# Tuning a nanobody against a Streptomyces ChrR-like cupin

The target, a ChrR-like cupin domain-containing protein from Streptomyces: MAGTEALARIDPVELYPGVTAHVLDWTSPADGSDPLPREAYVRFAPGSGYTEPDHHGDTSEIVVVVDGELQDEAGSYPVGSRIRGAQGSTHTPRSEQGCLLYVYFPQR

The starting nanobody binder: EVQLVESGGGLVQPGRSLTLSCAASGFLKRFHRVGWYRQAPGKQRELVAAIRGKRIKYADSVKGRFTISRDNAKNSIYLQMNSLRPEDTALYYCAARGLFDQESIYWGQGTQVTVSS

The two are predicted to dock like this:
């Protein structure tokens, strides 16, 4: 698994059981509003997934499958897949074998 | 689906204490930002206290009197309110926001706190 040591240096945030995020970069709003993640890795342990539908409200999100394979209602996304979260869309991602995703928000 | 339900509000005399509780029906740990907000009649909703990751923020008007905490194992968020004043009278809401969410905030229905002689 690529990047395991680097991910251990970043405090993870558990999104769902077995699904963790490692934020790499945060926004720095000049107005003092709360920072938001700009880039992150998201790791799915084997057999894990979201336990609620993921509702995409921000169409600027880009997901790249870096290792393993991601699944949702529409199919499977192997390594190298580049997925754009469509505004208003809903899906429930999961990974039987486990995966590592790179997620970024280009307009943040 | 996550639902937030506040409890613990009531009518109390100035100088007394209350503890507000917020029960989440889902997996609270995934919410990087949790907080308490309040709205007095005729005023805008305002932040009272928030936890963002490891950081805690309080409104200036409540610093030293209120304490926010969360217990992820019990899917609960708390607000300990000491030395209550009449100006603390408001409808208190708990709120939660996921790590990546800019605009999606889950809100409770609110619990009323009234501080009066």
């Amino acid at each position: 698994m690529a990047g395991t040591e680097a991910l251990a240096r970043i405090d993870p945030v558990e999104l769902y059981p077995g699904v963790t995020a490692h934020v790499l970069d945060w926004t720095s709003p000049a107005d003092g509003s709360d920072p938001l993640p700009r880039e992150a890795y998201v790791r799915f342990a084997p057999g894990s997934g979201y336990t609620e539908p993921d509702h995409h409200g921000d169409t600027s999100e880009i997901v790249v499958v870096v290792d393993g394979e991601l699944q949702d209602e529409a199919g499977s996304y192997p390594v190298g897949s580049r997925i754009r979260g469509a505004q208003g869309s809903t899906h429930t991602p999961r990974s039987e074998q486990g995966c590592l995703l790179y997620v970024y928000f280009p307009q943040r | 689906e996550v639902q937030l339900v506040e409890s613990g509000g009531g009518l109390v005399q100035p100088g007394r204490s209350l503890t507000l509780s917020c029960a989440a029906s889902g997996f609270l740990k995934r919410f990087h930002r949790v907080g308490w907000y309040r709205q007095a009649p005729g005023k805008q909703r305002e932040l009272v206290a928030a936890i963002r990751g490891k950081r805690i923020k309080y409104a200036d008007s409540v610093k030293g009197r209120f304490t926010i905490s969360r217990d992820n194992a019990k899917n609960s968020i708390y607000l300990q309110m000491n030395s209550l004043r009449p100006e603390d009278t408001a409808l208190y809401y708990c709120a939660a926001r996921g790590l990546f969410d800019q605009e999606s905030i889950y809100w409770g229905q609110g619990t009323q706190v009234t501080v009066s002689s």

The target's site combines nonpolar and aromatic strand residues, including Leu15, Tyr16, Trp26 and Phe105, with acidic ones such as Glu14 on a strand and Asp34, Glu52 and Asp58 in loops. Numbering runs sequentially along each chain rather than by an antibody scheme.

All structures and outcomes here, whether gains, losses or ties, are computed rather than measured. Each variant is built on and compared with the template, the best binder so far.

## 1. K54R

Binder Lys54 in CDR2 forms a salt bridge with target Asp11. What does arginine do here?

Result: Predicted affinity is about the same, and the template stays. Arg54 only grazes target Asp11, suggesting that this bridge contributes little.

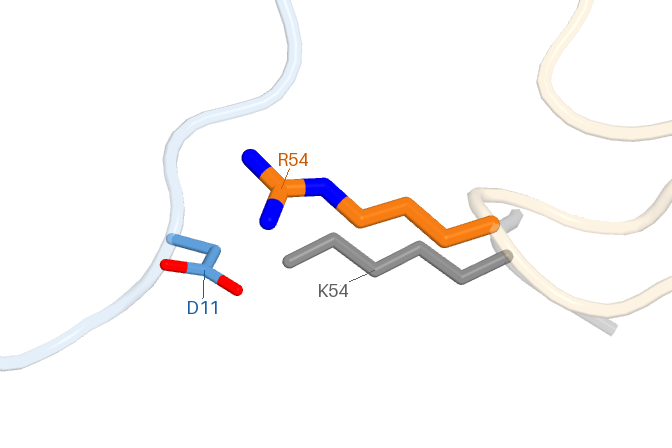
K54R beside target Asp11, with the old side chain gray, the new one orange and target residues blue. Dashes in these pictures mark polar contacts in a single prediction; the description keeps to bonds found in a majority of the models.

## 2. R52Y, R97A, D101S

Binder Arg52 (CDR2) and Arg97 (CDR3) both form salt bridges with target Asp34, and Arg52 also contacts target Pro35. Binder Asp101 (CDR3) brushes target Leu36. What follows from changing all three?

Result: Predicted affinity is lower, so the template stays. The variant cannot be placed reliably. Removing two positive partners of target Asp34 is a plausible cause.

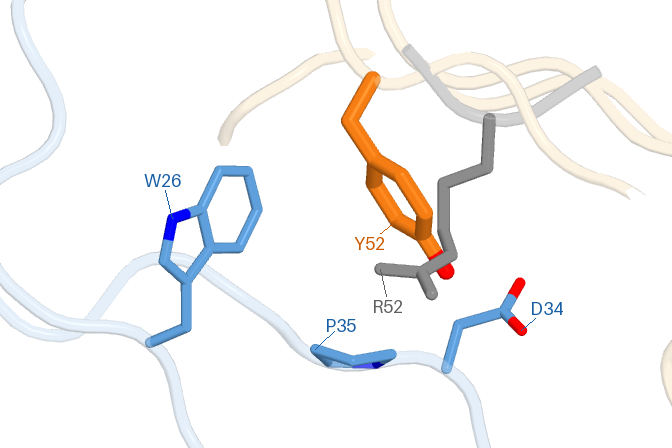
R52Y with target Trp26, Asp34 and Pro35.

## 3. R33S

Binder Arg33 in CDR1 lies against target Asp34 and pairs with its charge. How does a small, neutral serine compare?

Result: Predicted affinity is essentially unchanged, and Arg33 stays. Serine hardly reaches target Asp34, and binder Phe27 loses contact with target Leu15. The binder's Arg52 and Arg97 may compensate for the missing charge.

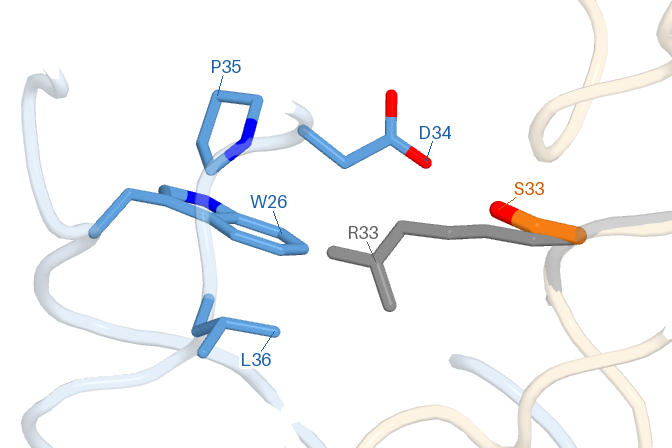
R33S with target Trp26, Asp34, Pro35 and Leu36.

## 4. K29S

Binder Lys29 in CDR1 rests on target Glu14 and forms a salt bridge with it. What happens with serine?

Result: Predicted affinity is higher, and K29S joins the template. Ser29 still touches target Glu14 and now hydrogen-bonds to its backbone. A short side chain holding the strand may be worth more than a charge pair made by a flexible lysine.

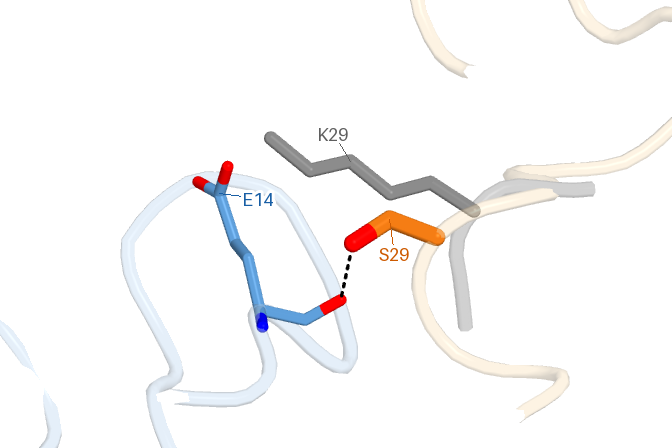
K29S beside target Glu14.

## 5. H32M

Binder His32 in CDR1 sits against target Trp26. What is the effect of methionine?

Result: The variant has lower predicted affinity and is set aside. Met32 finds no lasting contact, so a flat ring probably suits the target's tryptophan better than a flexible chain does.

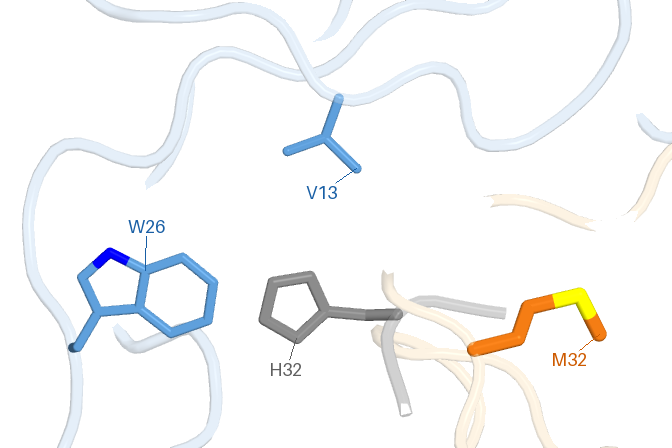
H32M with target Val13 and Trp26.

## 6. F27G

Binder Phe27 in CDR1 covers target Glu14, Leu15, Tyr16 and Pro17. What if it becomes glycine?

Result: Predicted affinity is lower, and Phe27 stays. Gly27 has no stable contact. Binder Ser29 also loses its hydrogen bond, and binder Arg52 its packing against target Asp34. The ring likely both buries surface and steadies the binder's position.

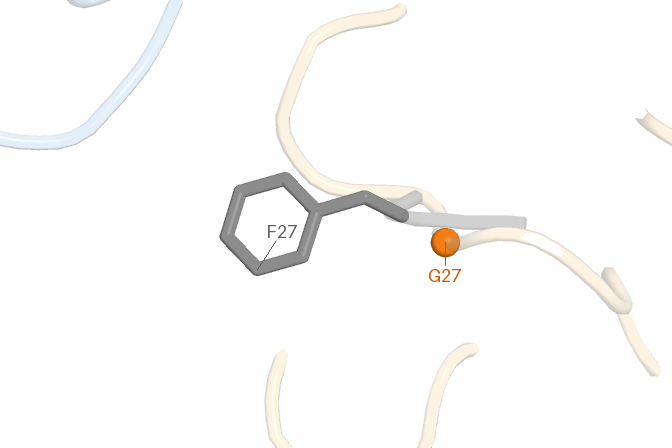
F27G, with the old binder laid onto the new pose and no target residue close enough to draw.

## 7. Q102P

Binder Gln102 in CDR3 leans on target Leu36. How does proline fare?

Result: Predicted affinity holds level, and the template is unchanged. Pro102 keeps the same contact, which apparently needs no amide. Elsewhere, binder Arg33 trades packing against target Asp34 for a hydrogen bond to the backbone of target Pro35.

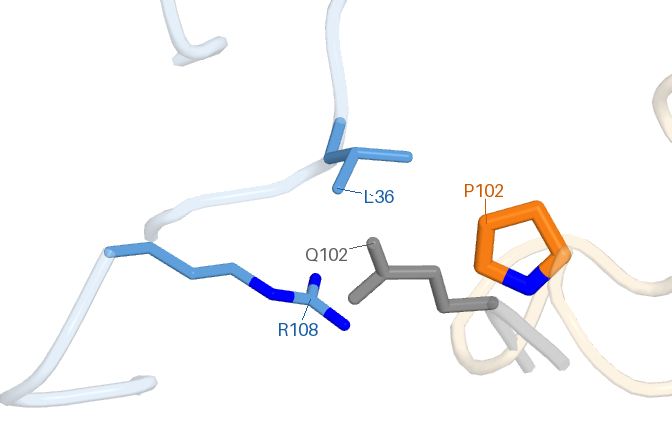
Q102P with target Leu36 and Arg108.

## 8. R30G, R52K, F100I

Binder Arg30 (CDR1) contacts target Leu15 and Tyr16, forms a salt bridge with target Glu52 and shares a backbone hydrogen bond with target Glu14. Binder Arg52 pairs with target Asp34. Binder Phe100 (CDR3) nestles among target Ala21, Pro37, Ala40, Val42 and Phe105, its backbone hydrogen-bonded to target Arg108. What do these three changes do?

Result: Predicted affinity is far lower, and the template stays. No dependable pose emerges. Losing Arg30's side chain and Phe100's ring could disrupt two anchors, though the effects cannot be separated.

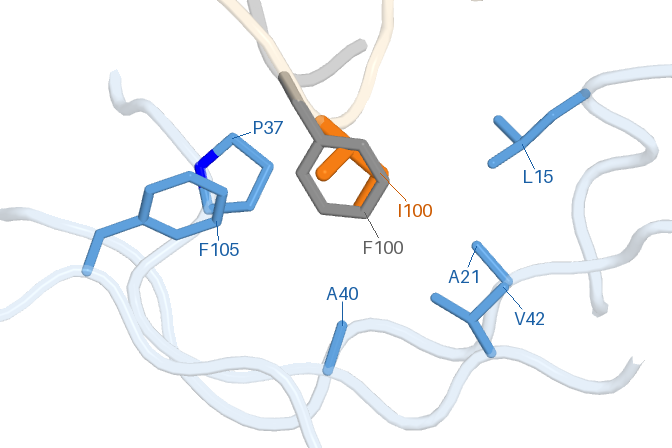
F100I among target Leu15, Ala21, Pro37, Ala40, Val42 and Phe105.

## 9. R52H, F100M, E103H

Binder Arg52 pairs with target Asp34, binder Phe100 occupies the nonpolar pocket, and binder Glu103 (CDR3) touches the like-charged target Asp58. How does this combination compare?

Result: Predicted affinity comes out lower, and nothing is kept. His52 touches target Asp34 and Pro35 without a salt bridge, Met100 touches target Leu15, Pro37 and Phe105, and His103 meets target Gly57 and Asp58. Binder Gln102 also reaches that aspartate, while binder Ser29 loses its hydrogen bond. Poorer pocket filling may outweigh any relief of charge repulsion.

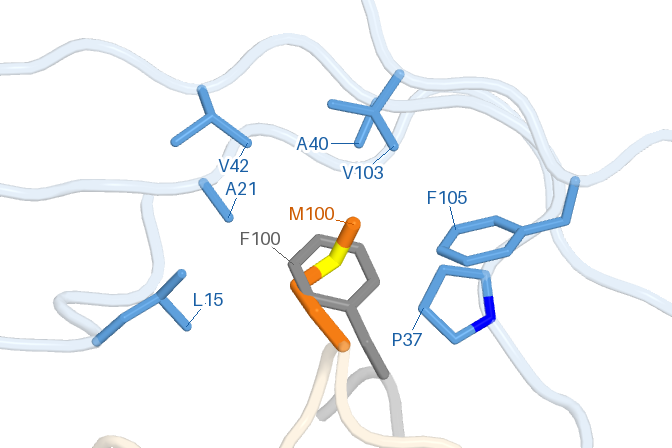
F100M with target residues including Leu15, Pro37, Val42 and Phe105.

## 10. S29K, K54R, E103D

Binder Ser29 hydrogen-bonds to the backbone of target Glu14, binder Lys54 pairs with target Asp11, and binder Glu103 lies against target Asp58. What happens when all three change?

Result: With lower predicted affinity, this variant leaves the template in place. Lys29 swaps the hydrogen bond for a salt bridge, Arg54 keeps its bridge, and Asp103 still faces a like charge. Binder His32 loses contact with target Trp26. Variant 4 points to the reversal of K29S as a likely contributor.

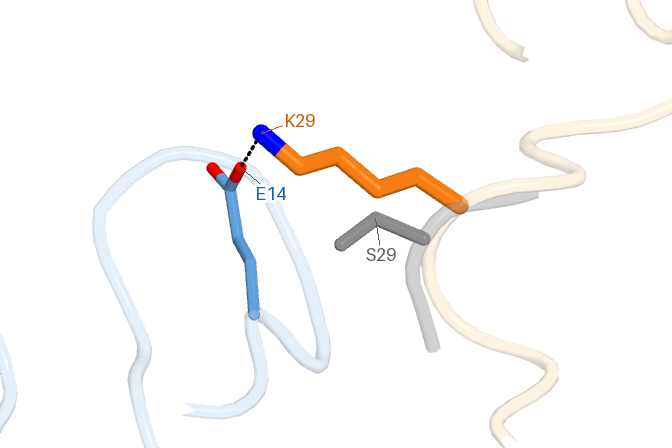
S29K beside target Glu14.

## 11. R33K

In the current template, binder Arg33 touches target Asp34 without a salt bridge. What does lysine do?

Result: Predicted affinity is higher, and R33K is carried forward. Lys33 both touches target Asp34 and forms a salt bridge with it. Since serine earlier matched a bridging arginine, the gain probably reflects lysine's fit rather than charge alone.

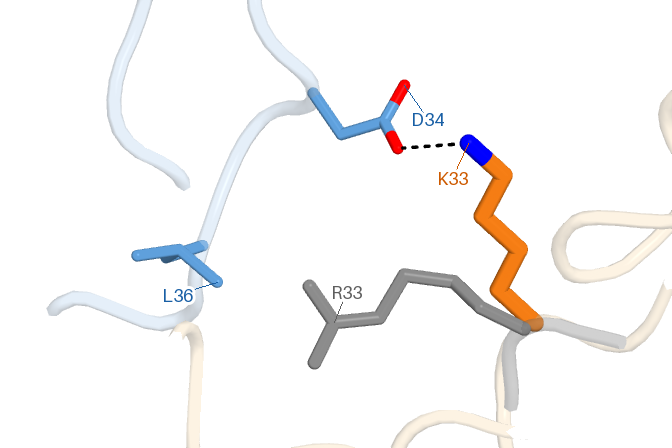
R33K with target Asp34 and Leu36.

## 12. R30T, L99F, E103R

Binder Arg30 engages target Glu14 through Tyr16 and Glu52. Binder Leu99 (CDR3) sits among target Val13, Leu15, Val23, Trp26 and Pro37, and binder Glu103 adjoins target Asp58. What comes of replacing them?

Result: Predicted affinity is much lower, so the template stays. The pose is too uncertain to read. Threonine may fall short of target Glu52, and phenylalanine may crowd leucine's space.

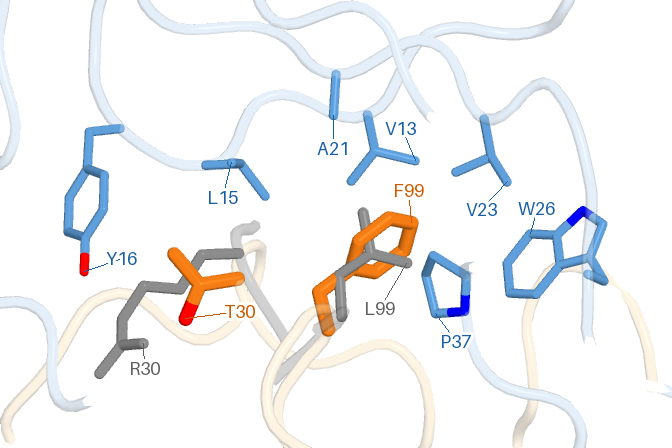
L99F and R30T with target residues including Leu15, Tyr16, Val23 and Trp26.

## 13. R30F, L99W, F100V

Binder Arg30 pairs with target Glu52, while binder Leu99 and Phe100 share the target's nonpolar surface. How do three different hydrophobic residues fare?

Result: The variant has far lower predicted affinity and is dropped. Its placement is unresolved. The lost charge, a mismatch in side-chain sizes, or both could be responsible.

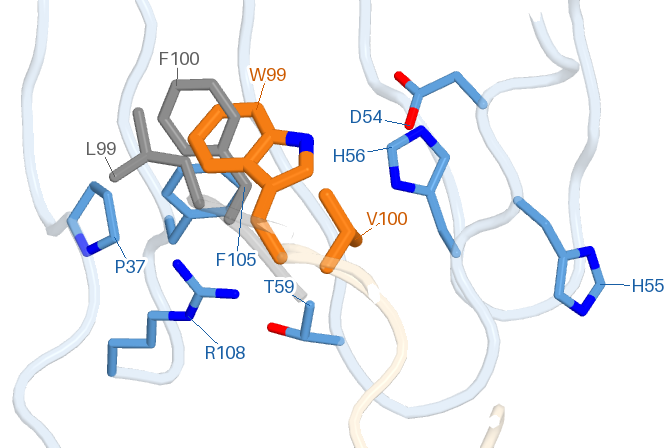
F100V and L99W with target residues including Pro37, His55, Phe105 and Arg108.

## 14. D101N, Q102P, S104D

In CDR3, binder Asp101 grazes target His55 and Gly57, binder Gln102 contacts target Leu36, and binder Ser104 has no consistent partner. What is the effect of these changes together?

Result: Predicted affinity is higher, and all three enter the template. Asn101 lightly touches target His55, Thr59, Glu61, Phe105 and Arg108. Pro102 stays on target Leu36, and Asp104 remains without a steady partner. These contacts do not clearly explain the gain. Removing a negative charge near target Glu61 may help, as may a stiffer loop, although Q102P alone is neutral in variant 7.

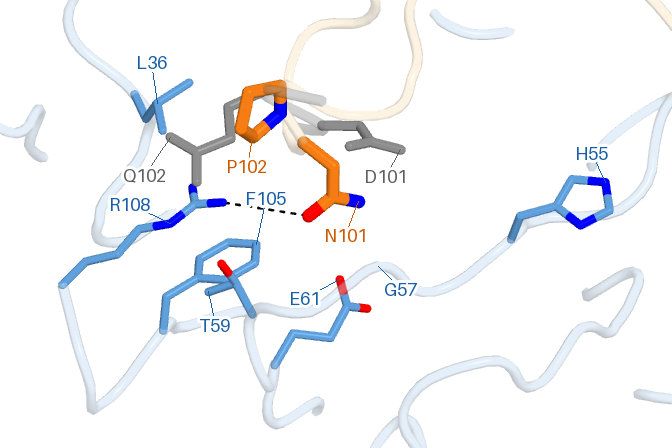
D101N and Q102P with target residues including Leu36, His55, Thr59 and Glu61.

## 15. R30Y, R97L, L99V

Binder Arg30 and Arg97 pair with target Glu52 and Asp34 respectively, and binder Leu99 fills the patch beside target Trp26. What do tyrosine, leucine and valine do in their places?

Result: Predicted affinity is far lower, and the template stands. There is no trustworthy pose, but two lost charges and a shorter nonpolar side chain are plausible causes.

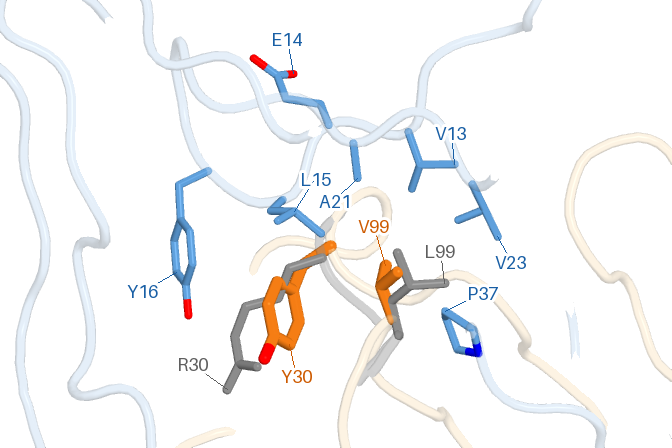
L99V and R30Y with target residues including Val13, Leu15, Tyr16 and Val23.

## 16. R52L

Binder Arg52 lies against target Asp34 and Pro35, forming a salt bridge with the former. How does leucine compare?

Result: Predicted affinity is similar, and Arg52 stays. Leu52 touches only target Asp34. This bridge seems dispensable, perhaps because binder Lys33 and Arg97 supply positive charge nearby.

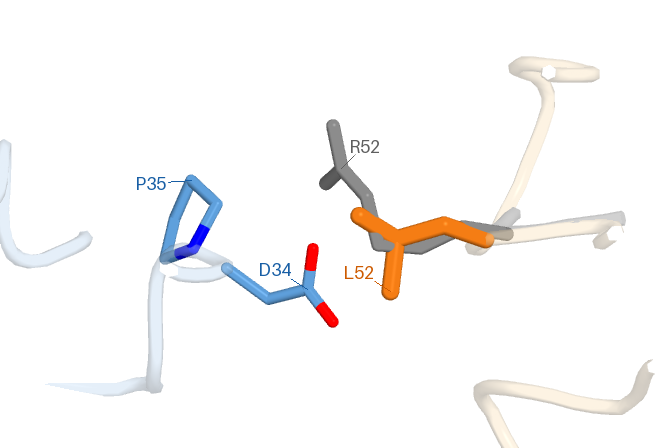
R52L with target Asp34 and Pro35.

## The best design

Variant 14 is best overall. It carries K29S, R33K, D101N, Q102P and S104D, and its predicted affinity is far higher than the starting binder's.

Its sequence: EVQLVESGGGLVQPGRSLTLSCAASGFLSRFHKVGWYRQAPGKQRELVAAIRGKRIKYADSVKGRFTISRDNAKNSIYLQMNSLRPEDTALYYCAARGLFNPEDIYWGQGTQVTVSS

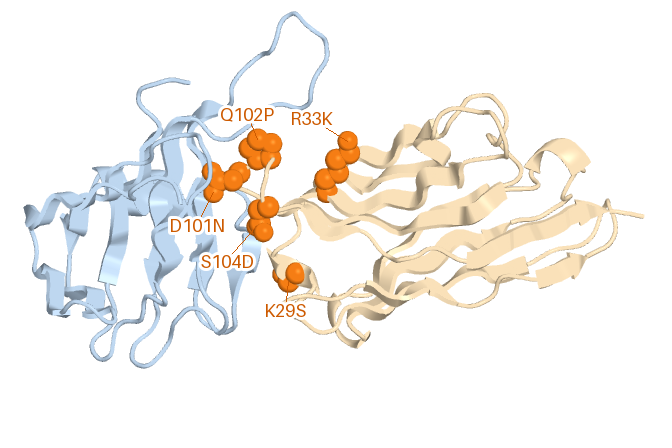
The final complex, with the target pale blue, the binder pale orange and side chains that differ from the start as orange spheres.

## What does this target want from a binder?

The predictions favor a well-fitted nonpolar core: binder Leu99 and Phe100 against the target's hydrophobic strands, with the rings of binder Phe27 and His32 alongside. Binder Arg30 adds packing and a salt bridge to target Glu52. Single changes support Phe27 and His32, whereas positions 30, 99 and 100 are tested only in combinations. Every large predicted loss includes changes to Arg30 and to Leu99, Phe100 or both.

Around that core, the predictions favor serine at binder position 29, bonding to the target backbone, and lysine at 33, joining binder Arg97 at target Asp34. Binder Asn101, Pro102 and Asp104 are favored as a set. Binder position 52 tolerates leucine, and 54 tolerates arginine.

They argue against removing the CDR1 rings, replacing Arg30 while resizing the nonpolar core, or stripping several positive charges from around target Asp34 at once. A salt bridge alone is no guarantee of higher predicted affinity.